Scientist: The target is a CBS domain-containing protein from Pseudomonadota: MRVSEIMTRDVHLASPNDTITAVARQMAENDIGFMPVGDDDRLIGMITDRDIVVRGVADGMDPQARVADIMTTDVKYCFDDDEVDDVARNMGDIQVRRLPVVNHDKQLVGIVSLADAAREQPQMAGTGLKGVTEPGGSHNQSNRSG

The starting minibinder is: SEAWEEYNRVIAKLLRRIGGEELEEAFLRFVEKPPSFKDPEEARRLFEEAVGAKDSEELDRKLEEFRRRVAQ

A model of the two together, with the target as the first chain:
């Protein structure tokens, strides 16, 4: 089963020059918690509602702050012709619940969720989810005893 | 200003989706008395205090906890 068979195609793409207010409005109005960031339809970043809270609101950024100021540029993605089983396993390994889907020109064509992959691959989803519950995932490289 | 009013309204709406009334009210307390100056360190401390978080990692955990309670 290919990712293109289960991905969501109606994707809300943000621009790096959008204000965080504009992106937050789209997230709230469309009931979504993340948006890929694109430049000329190419995937260049990712911004989440958590990024807006933790990197924007908490740091007192003003209404004119830009997506580029807080977006994640180390974007993980998959291809639309990847196998769902492989993507579900990879999402577990890197501890993500959603991935942008690109074609081989790196243009954004969809979003895949672990929930959608799990619905199609119940056995693999159970394994993947359990693999990401450990503390100290990829973004927490410092070792703390406290 | 109109930009700050729009920002606060939109962020409050977003935070309600993330963490329900509890997170929305924390944000409204945070913006209740706009500071005379923008100090990112003070803003962060005040927002973390309003949410009941001691640092950025606890804030992150609380946001995930709120999301589980609301989003399903």
């Amino acid at each position: 089963m290919r990712v293109s068979e289960i991905m969501t195609r109606d994707v809300h793409l943000a621009s790096p020059n959008d204000t965080i207010t504009a992106v937050a409005r789209q997230m709230a109005e469309n009931d979504i918690g993340f948006m890929p960031v694109g430049d000329d339809d190419r995937l260049i970043g990712m911004i989440t509602d958590r990024d807006i809270v933790v990197r924007g609101v908490a740091d007192g950024m003003d209404p004119q702050a830009r997506v580029a100021d807080i977006m994640t540029t180390d974007v993980k993605y998959c291809f639309d012709d990847d196998e769902v089983d492989d993507v579900a396993r990879n999402m577990g390994d890197i501890q993500v619940r959603r991935l942008p889907v690109v074609n081989h020109d790196k243009q954004l064509v969809g979003i895949v969720s672990l929930a959608d992959a799990a619905r199609e691959q119940p056995q693999m989803a159970g394994t993947g989810l359990k693999g990401v519950t450990e503390p100290g995932g990829s973004h927490n490289q410092s070792n703390r005893s406290g | 200003s109109e930009a700050w009013e729009e920002y606060n309204r939109v962020i409050a709406k977003l935070l309600r989706r993330i963490g329900g009334e509890e997170l929305e009210e924390a944000f409204l307390r945070f913006v209740e008395k706009p500071p005379s100056f923008k100090d990112p360190e003070e803003a962060r401390r005040l927002f973390e205090e309003a949410v009941g978080a001691k640092d950025s990692e606890e804030l992150d955990r609380k946001l995930e906890e709120f999301r589980r309670r609301v989003a399903q």

Colleague: All structures and binding effects here are predictions, not experimental findings.

Scientist: The first step changes the binder with L59I, in helix 4, where Leu59 grazes target Val54 and Ala58. Does the variant hold on as well as before?

Colleague: No, it is predicted to hold less well, and its placement is uncertain. Isoleucine branches near the backbone and may suit this helix less. The start remains the incumbent.

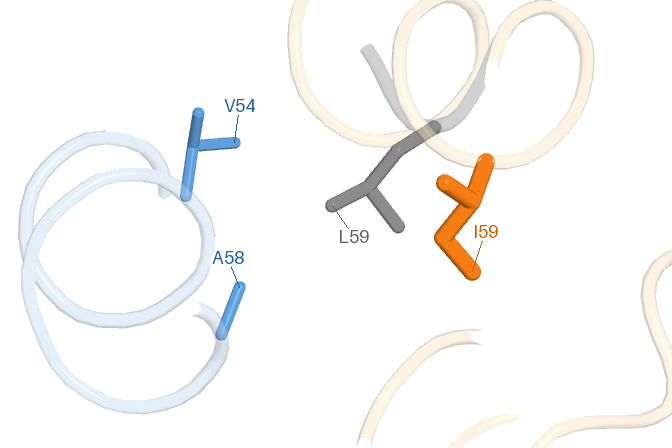
L59I overlaid on the earlier pose near target Val54 and Ala58, with the old side chain gray, the new orange and the target blue. These views use one predicted model apiece and draw its polar contacts as dashes; some don't hold up in repeat predictions, and the text doesn't count them.

Scientist: In helix 1, Ile11 rests against target Val57. Does I11M bind less well than the incumbent?

Colleague: No, it is predicted to bind better and becomes the incumbent. Met11 reaches target Ile20, Ala24 and Ile52 as well as Val57. Its slender, flexible chain probably fits this hydrophobic pocket more fully.

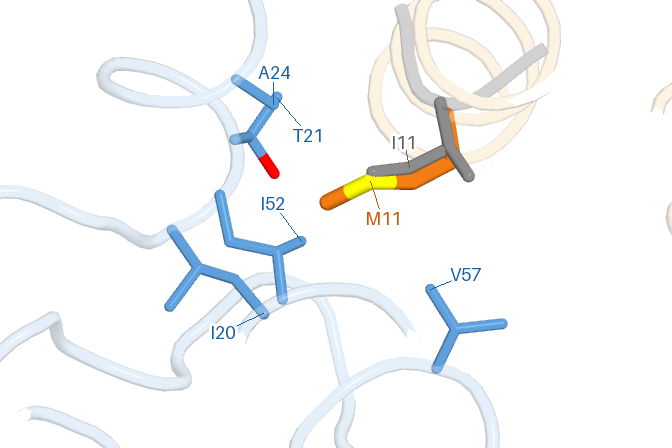
I11M with target Ile20, Ala24, Ile52 and Val57.

Scientist: Binder Val10 touches target Thr21, Ala24 and Arg25, while Ser36, in a loop, has no steady contact. Do V10Y and S36F leave affinity intact?

Colleague: No, predicted affinity drops sharply. Tyr10 loses Thr21, Phe36 finds no partner, and binder Ala43 leaves target Asp59. The ring at position 10 may be too bulky, though this pair cannot establish that.

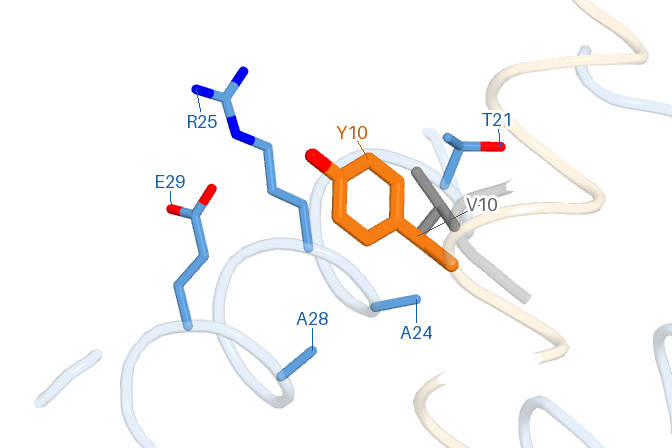
V10Y with target Thr21, Ala24 and Arg25.

Scientist: Neither Ser36 nor Leu59 steadily touches the target in the incumbent. Does S36F with L59Y disrupt association?

Colleague: Yes, severely in the prediction, with no reliable pose emerging. Tyrosine might crowd the binder's own helices, but contacts offer no explanation.

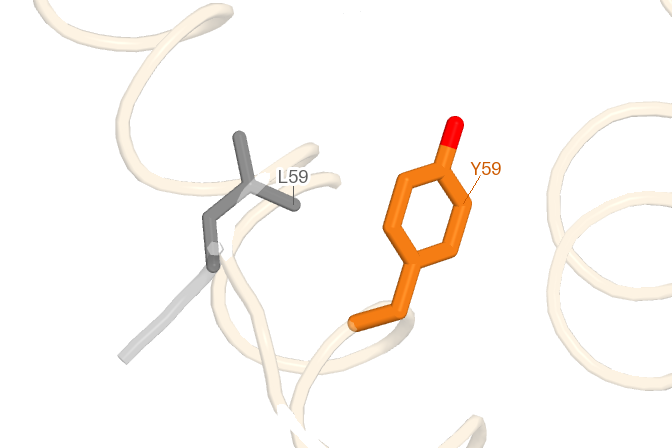
L59Y overlaid on the earlier pose, with no target residue close enough to draw.

Scientist: Phe30, in helix 2, lies against target Val57. Does F30Y, together with L59Y at the noncontacting Leu59, give the target a stronger partner?

Colleague: No, a far weaker one is predicted, again without a dependable pose. Burying a hydroxyl beside Val57 could be costly, but L59Y may account for the loss.

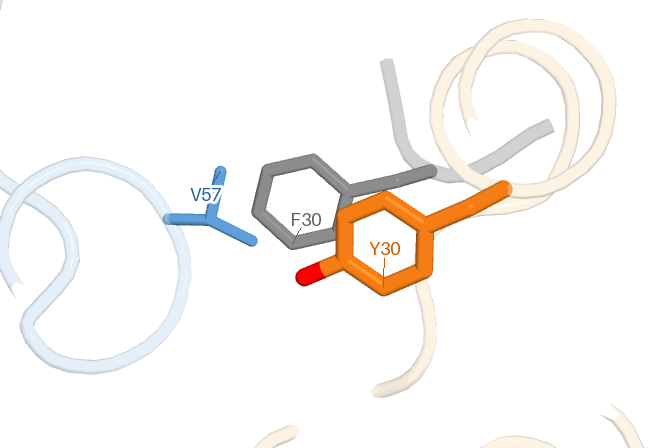
F30Y with target Val57.

Scientist: With S36F alone, replacing that contact-free serine, does the binder hold on as well?

Colleague: Yes, about as well in the prediction, so the incumbent stays. Phe36 makes no steady contact either. This points to V10Y and L59Y as the harmful changes in its earlier pairings.

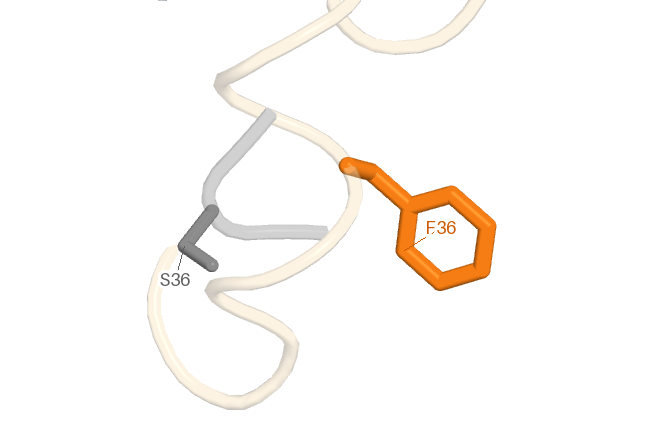
S36F with the old binder overlaid on the new pose and no target residue close enough to draw.

Scientist: Loop residues Pro34 and Phe37 also lack steady target contacts. Does P34R with F37Y bind less well?

Colleague: No, predicted binding improves, and both changes enter the incumbent. Tyr37 meets target Asp62, while Arg34 touches nothing steadily. Tyrosine may suit this polar edge, or removing proline may relax the loop; their contributions aren't separated.

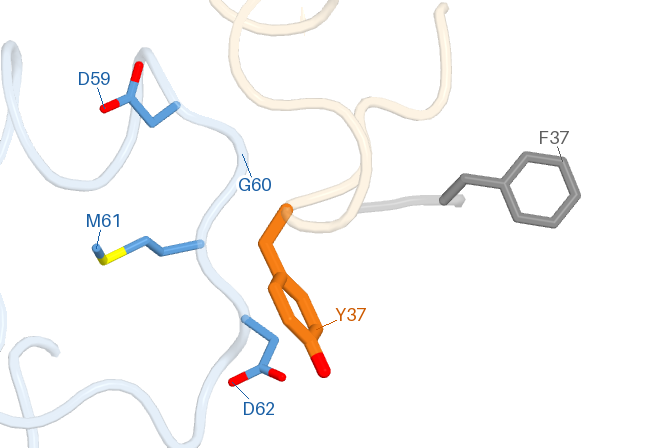
F37Y near target Asp59, Gly60, Met61 and Asp62, with the old binder overlaid on the new pose.

Scientist: In helix 4, Ser56 and Leu59 make no lasting target contact. Do S56A and L59Y leave affinity intact?

Colleague: No, computed affinity falls steeply. Tyr59 reaches target Val54 and Ala58, Ala56 stays clear, and binder Leu14 loses target Met27. Every variant carrying L59Y has fared badly, suggesting that the ring fits poorly despite its added contacts.

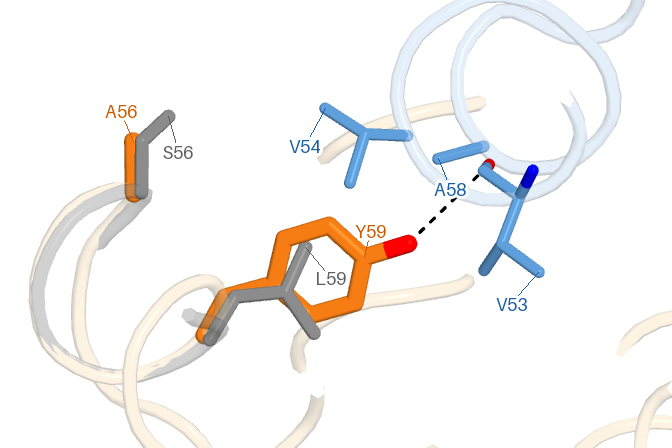
L59Y and S56A with target Val53, Val54 and Ala58.

Scientist: Tyr37 touches target Asp62, and Phe47, in helix 3, covers target Val53, Val57 and Ala58. Does Y37F with F47L disrupt association?

Colleague: Yes, predicted association suffers greatly. Phe37 shifts to target Gly60 and Met61, Leu47 keeps only Ala58, and binder Tyr7 loses its hydrogen bond to the Met61 backbone. Leucine may be too small to cover the valines, though either change could contribute.

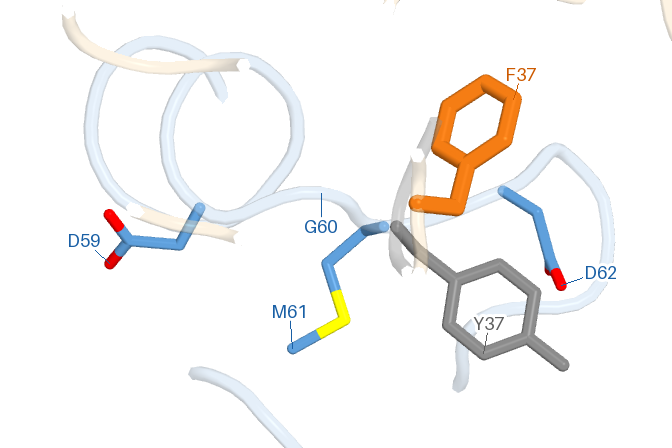
Y37F with target Asp59, Gly60, Met61 and Asp62.

Scientist: In helix 1, Leu14 contacts target Ala24, Met27, Asp49 and Ile52, and Ile18 touches Asp49. Do L14A and I18V make a stronger partner?

Colleague: No, a much weaker one is predicted, with no trustworthy placement. Shortening both side chains probably leaves a gap at the center of the interface.

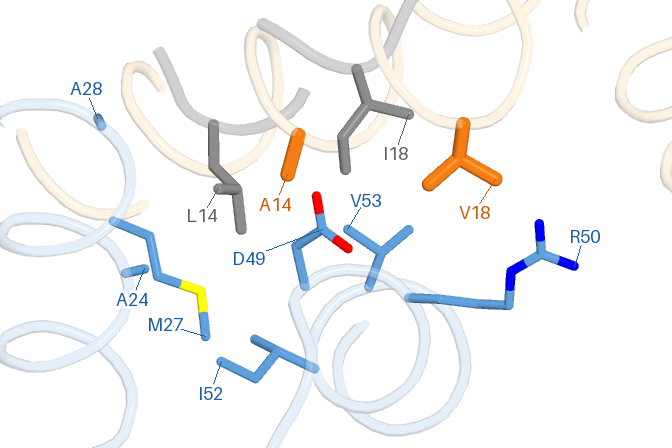
L14A and I18V with target Ala24, Met27, Asp49 and Ile52.

Scientist: Arg67, in helix 4, forms a salt bridge with target Asp49, and Tyr37 touches target Asp62. With Y37F and R67I, does the binder hold on as well?

Colleague: No, its predicted hold is far weaker. Phe37 touches target Gly60 and Asp62, while Ile67 rests on target Arg50. Losing the charge pair plausibly hurts, but so might losing the hydroxyl.

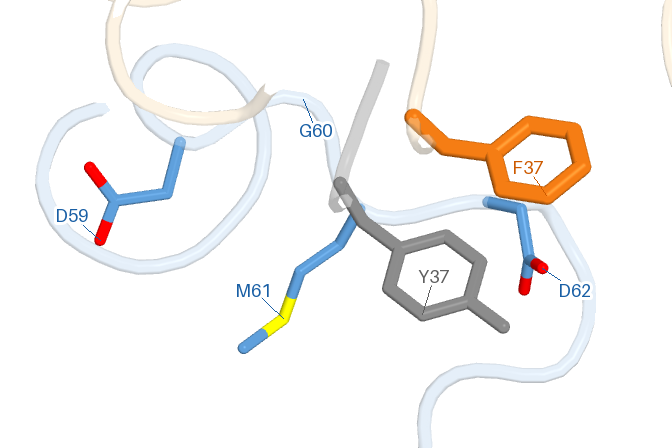
Y37F with target Asp59, Gly60, Met61 and Asp62.

Scientist: Arg17, in helix 1, bridges to target Asp31 and Asp49, hydrogen-bonds to the Asp31 backbone and touches Ile32. Binder Ser36 now brushes target Gly60. Does R17K with S36F bind less well?

Colleague: No, it is predicted to bind better, and both changes carry forward. Lys17 keeps the Asp49 bridge, contacts target Met27, Asp31 and Ile32, and hydrogen-bonds to the Ile32 backbone. Phe36 has no steady contact, and binder Tyr37 loses target Asp62. Lysine's smaller tip may fit this loop better, although S36F was neutral alone only in an earlier design.

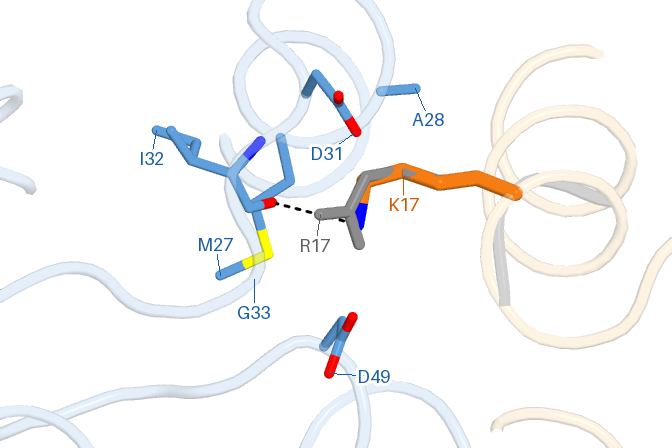
R17K with target Met27, Asp31, Ile32 and Asp49.

Scientist: Met11 sits among target Ile20, Ala24, Ile52 and Val57. Does M11W leave affinity intact?

Colleague: No, predicted affinity drops heavily. Trp11 trades Ala24 for target Gly56, while binder Ala3, Trp4 and Tyr7 lose target Pro63, Asp62 and Ile20, respectively. The large, rigid ring probably displaces the start of helix 1.

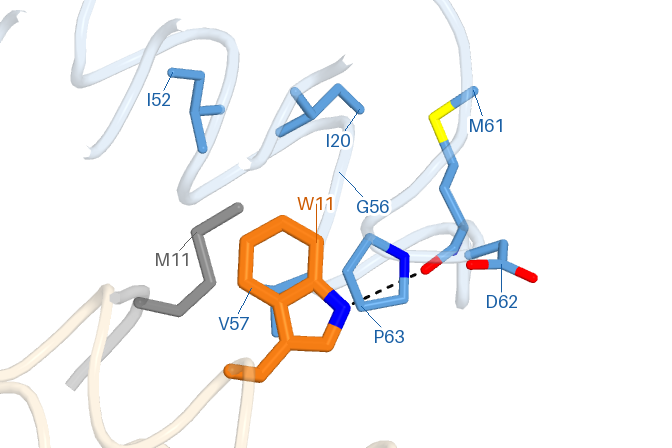
M11W with target Ile20, Ile52, Gly56 and Val57.

Scientist: With Met11 in that pocket and Arg67 paired with target Asp49, does M11I plus R67I disrupt association?

Colleague: Yes, the computed loss is large. Ile11 only skims target Ala24, Ile52 and Val57, and Ile67 again meets target Arg50 without a salt bridge. Both may matter, since methionine has already outperformed isoleucine here.

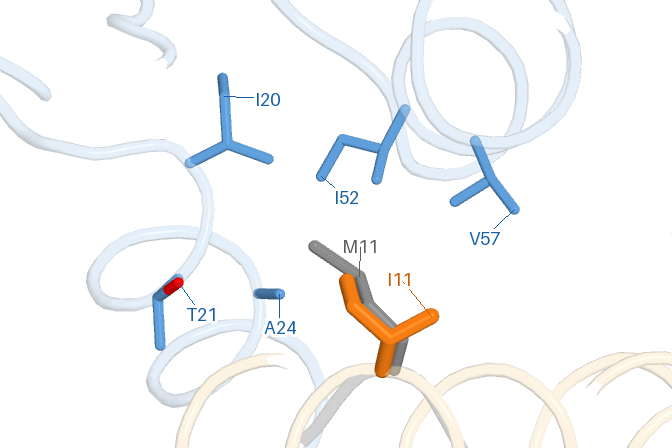
M11I with target Ile20, Ala24, Ile52 and Val57.

Scientist: Val10 lies against target Thr21, Ala24 and Arg25. Does V10E give a stronger partner?

Colleague: No, a roughly equivalent one is predicted, so Val10 stays. Glu10 keeps Thr21 and Arg25 but loses Ala24, and forms no salt bridge. This position seems to tolerate charge better than an aromatic ring.

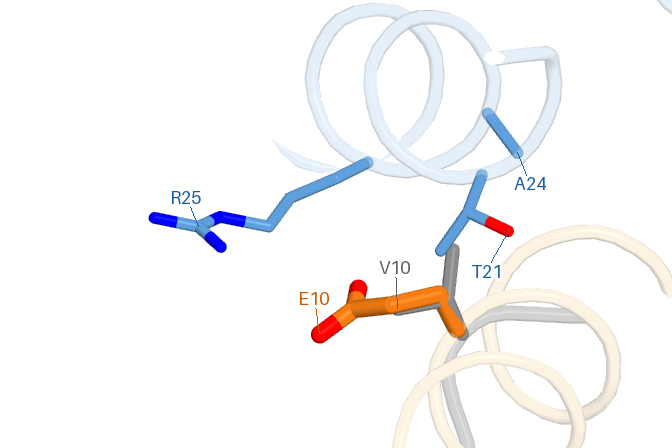
V10E with target Thr21, Ala24 and Arg25.

Scientist: Glu6, in helix 1, pairs with target Arg25, and Phe47 covers target Val53, Val57 and Ala58. With E6D and F47K, does the binder hold on as well?

Colleague: No, the predicted hold is much poorer and the pose unresolved. Lysine would put charge on a hydrophobic patch, and the shorter aspartate might miss Arg25; neither effect is isolated.

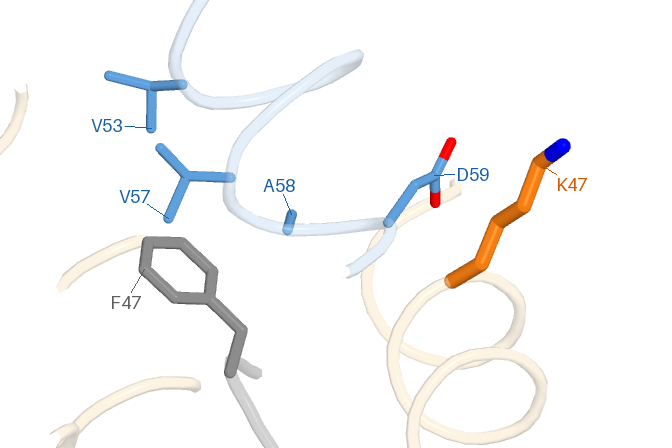
F47K overlaid on the earlier pose near target Val53, Val57, Ala58 and Asp59.

Scientist: Which design is best overall?

Colleague: The one carrying I11M, R17K, P34R, S36F and F37Y, predicted to bind far better than the start: SEAWEEYNRVMAKLLRKIGGEELEEAFLRFVEKRPFYKDPEEARRLFEEAVGAKDSEELDRKLEEFRRRVAQ

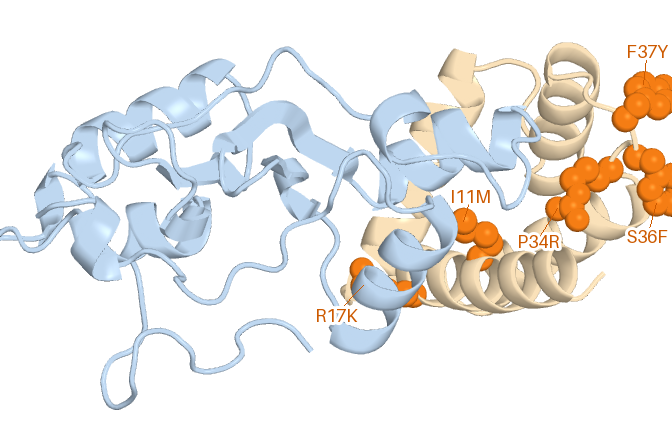
The final complex, with the target pale blue, the binder pale orange and changed side chains as orange spheres.

Scientist: What does this target want from a binder?

Colleague: The predictions favor flexible, hydrophobic Met11 in the pocket of target Ile20, Ala24, Ile52 and Val57, with Leu14 alongside and Phe47 over target Val53, Val57 and Ala58. They favor positive Lys17 and Arg67 at target Asp49. The best model also retains salt bridges from binder Glu6, Arg44 and Asp60 to target Arg25, Asp59 and Arg50, respectively, and binder Tyr7's hydrogen bond to the target Met61 backbone. Arg34 and Tyr37 are favored as a pair.

On the binder, they argue against tryptophan or isoleucine at 11, tyrosine at 10, and isoleucine or tyrosine at 59. Shrinking 14 and 18, or replacing Phe47 or Arg67, also looks costly, though that evidence comes only from paired changes.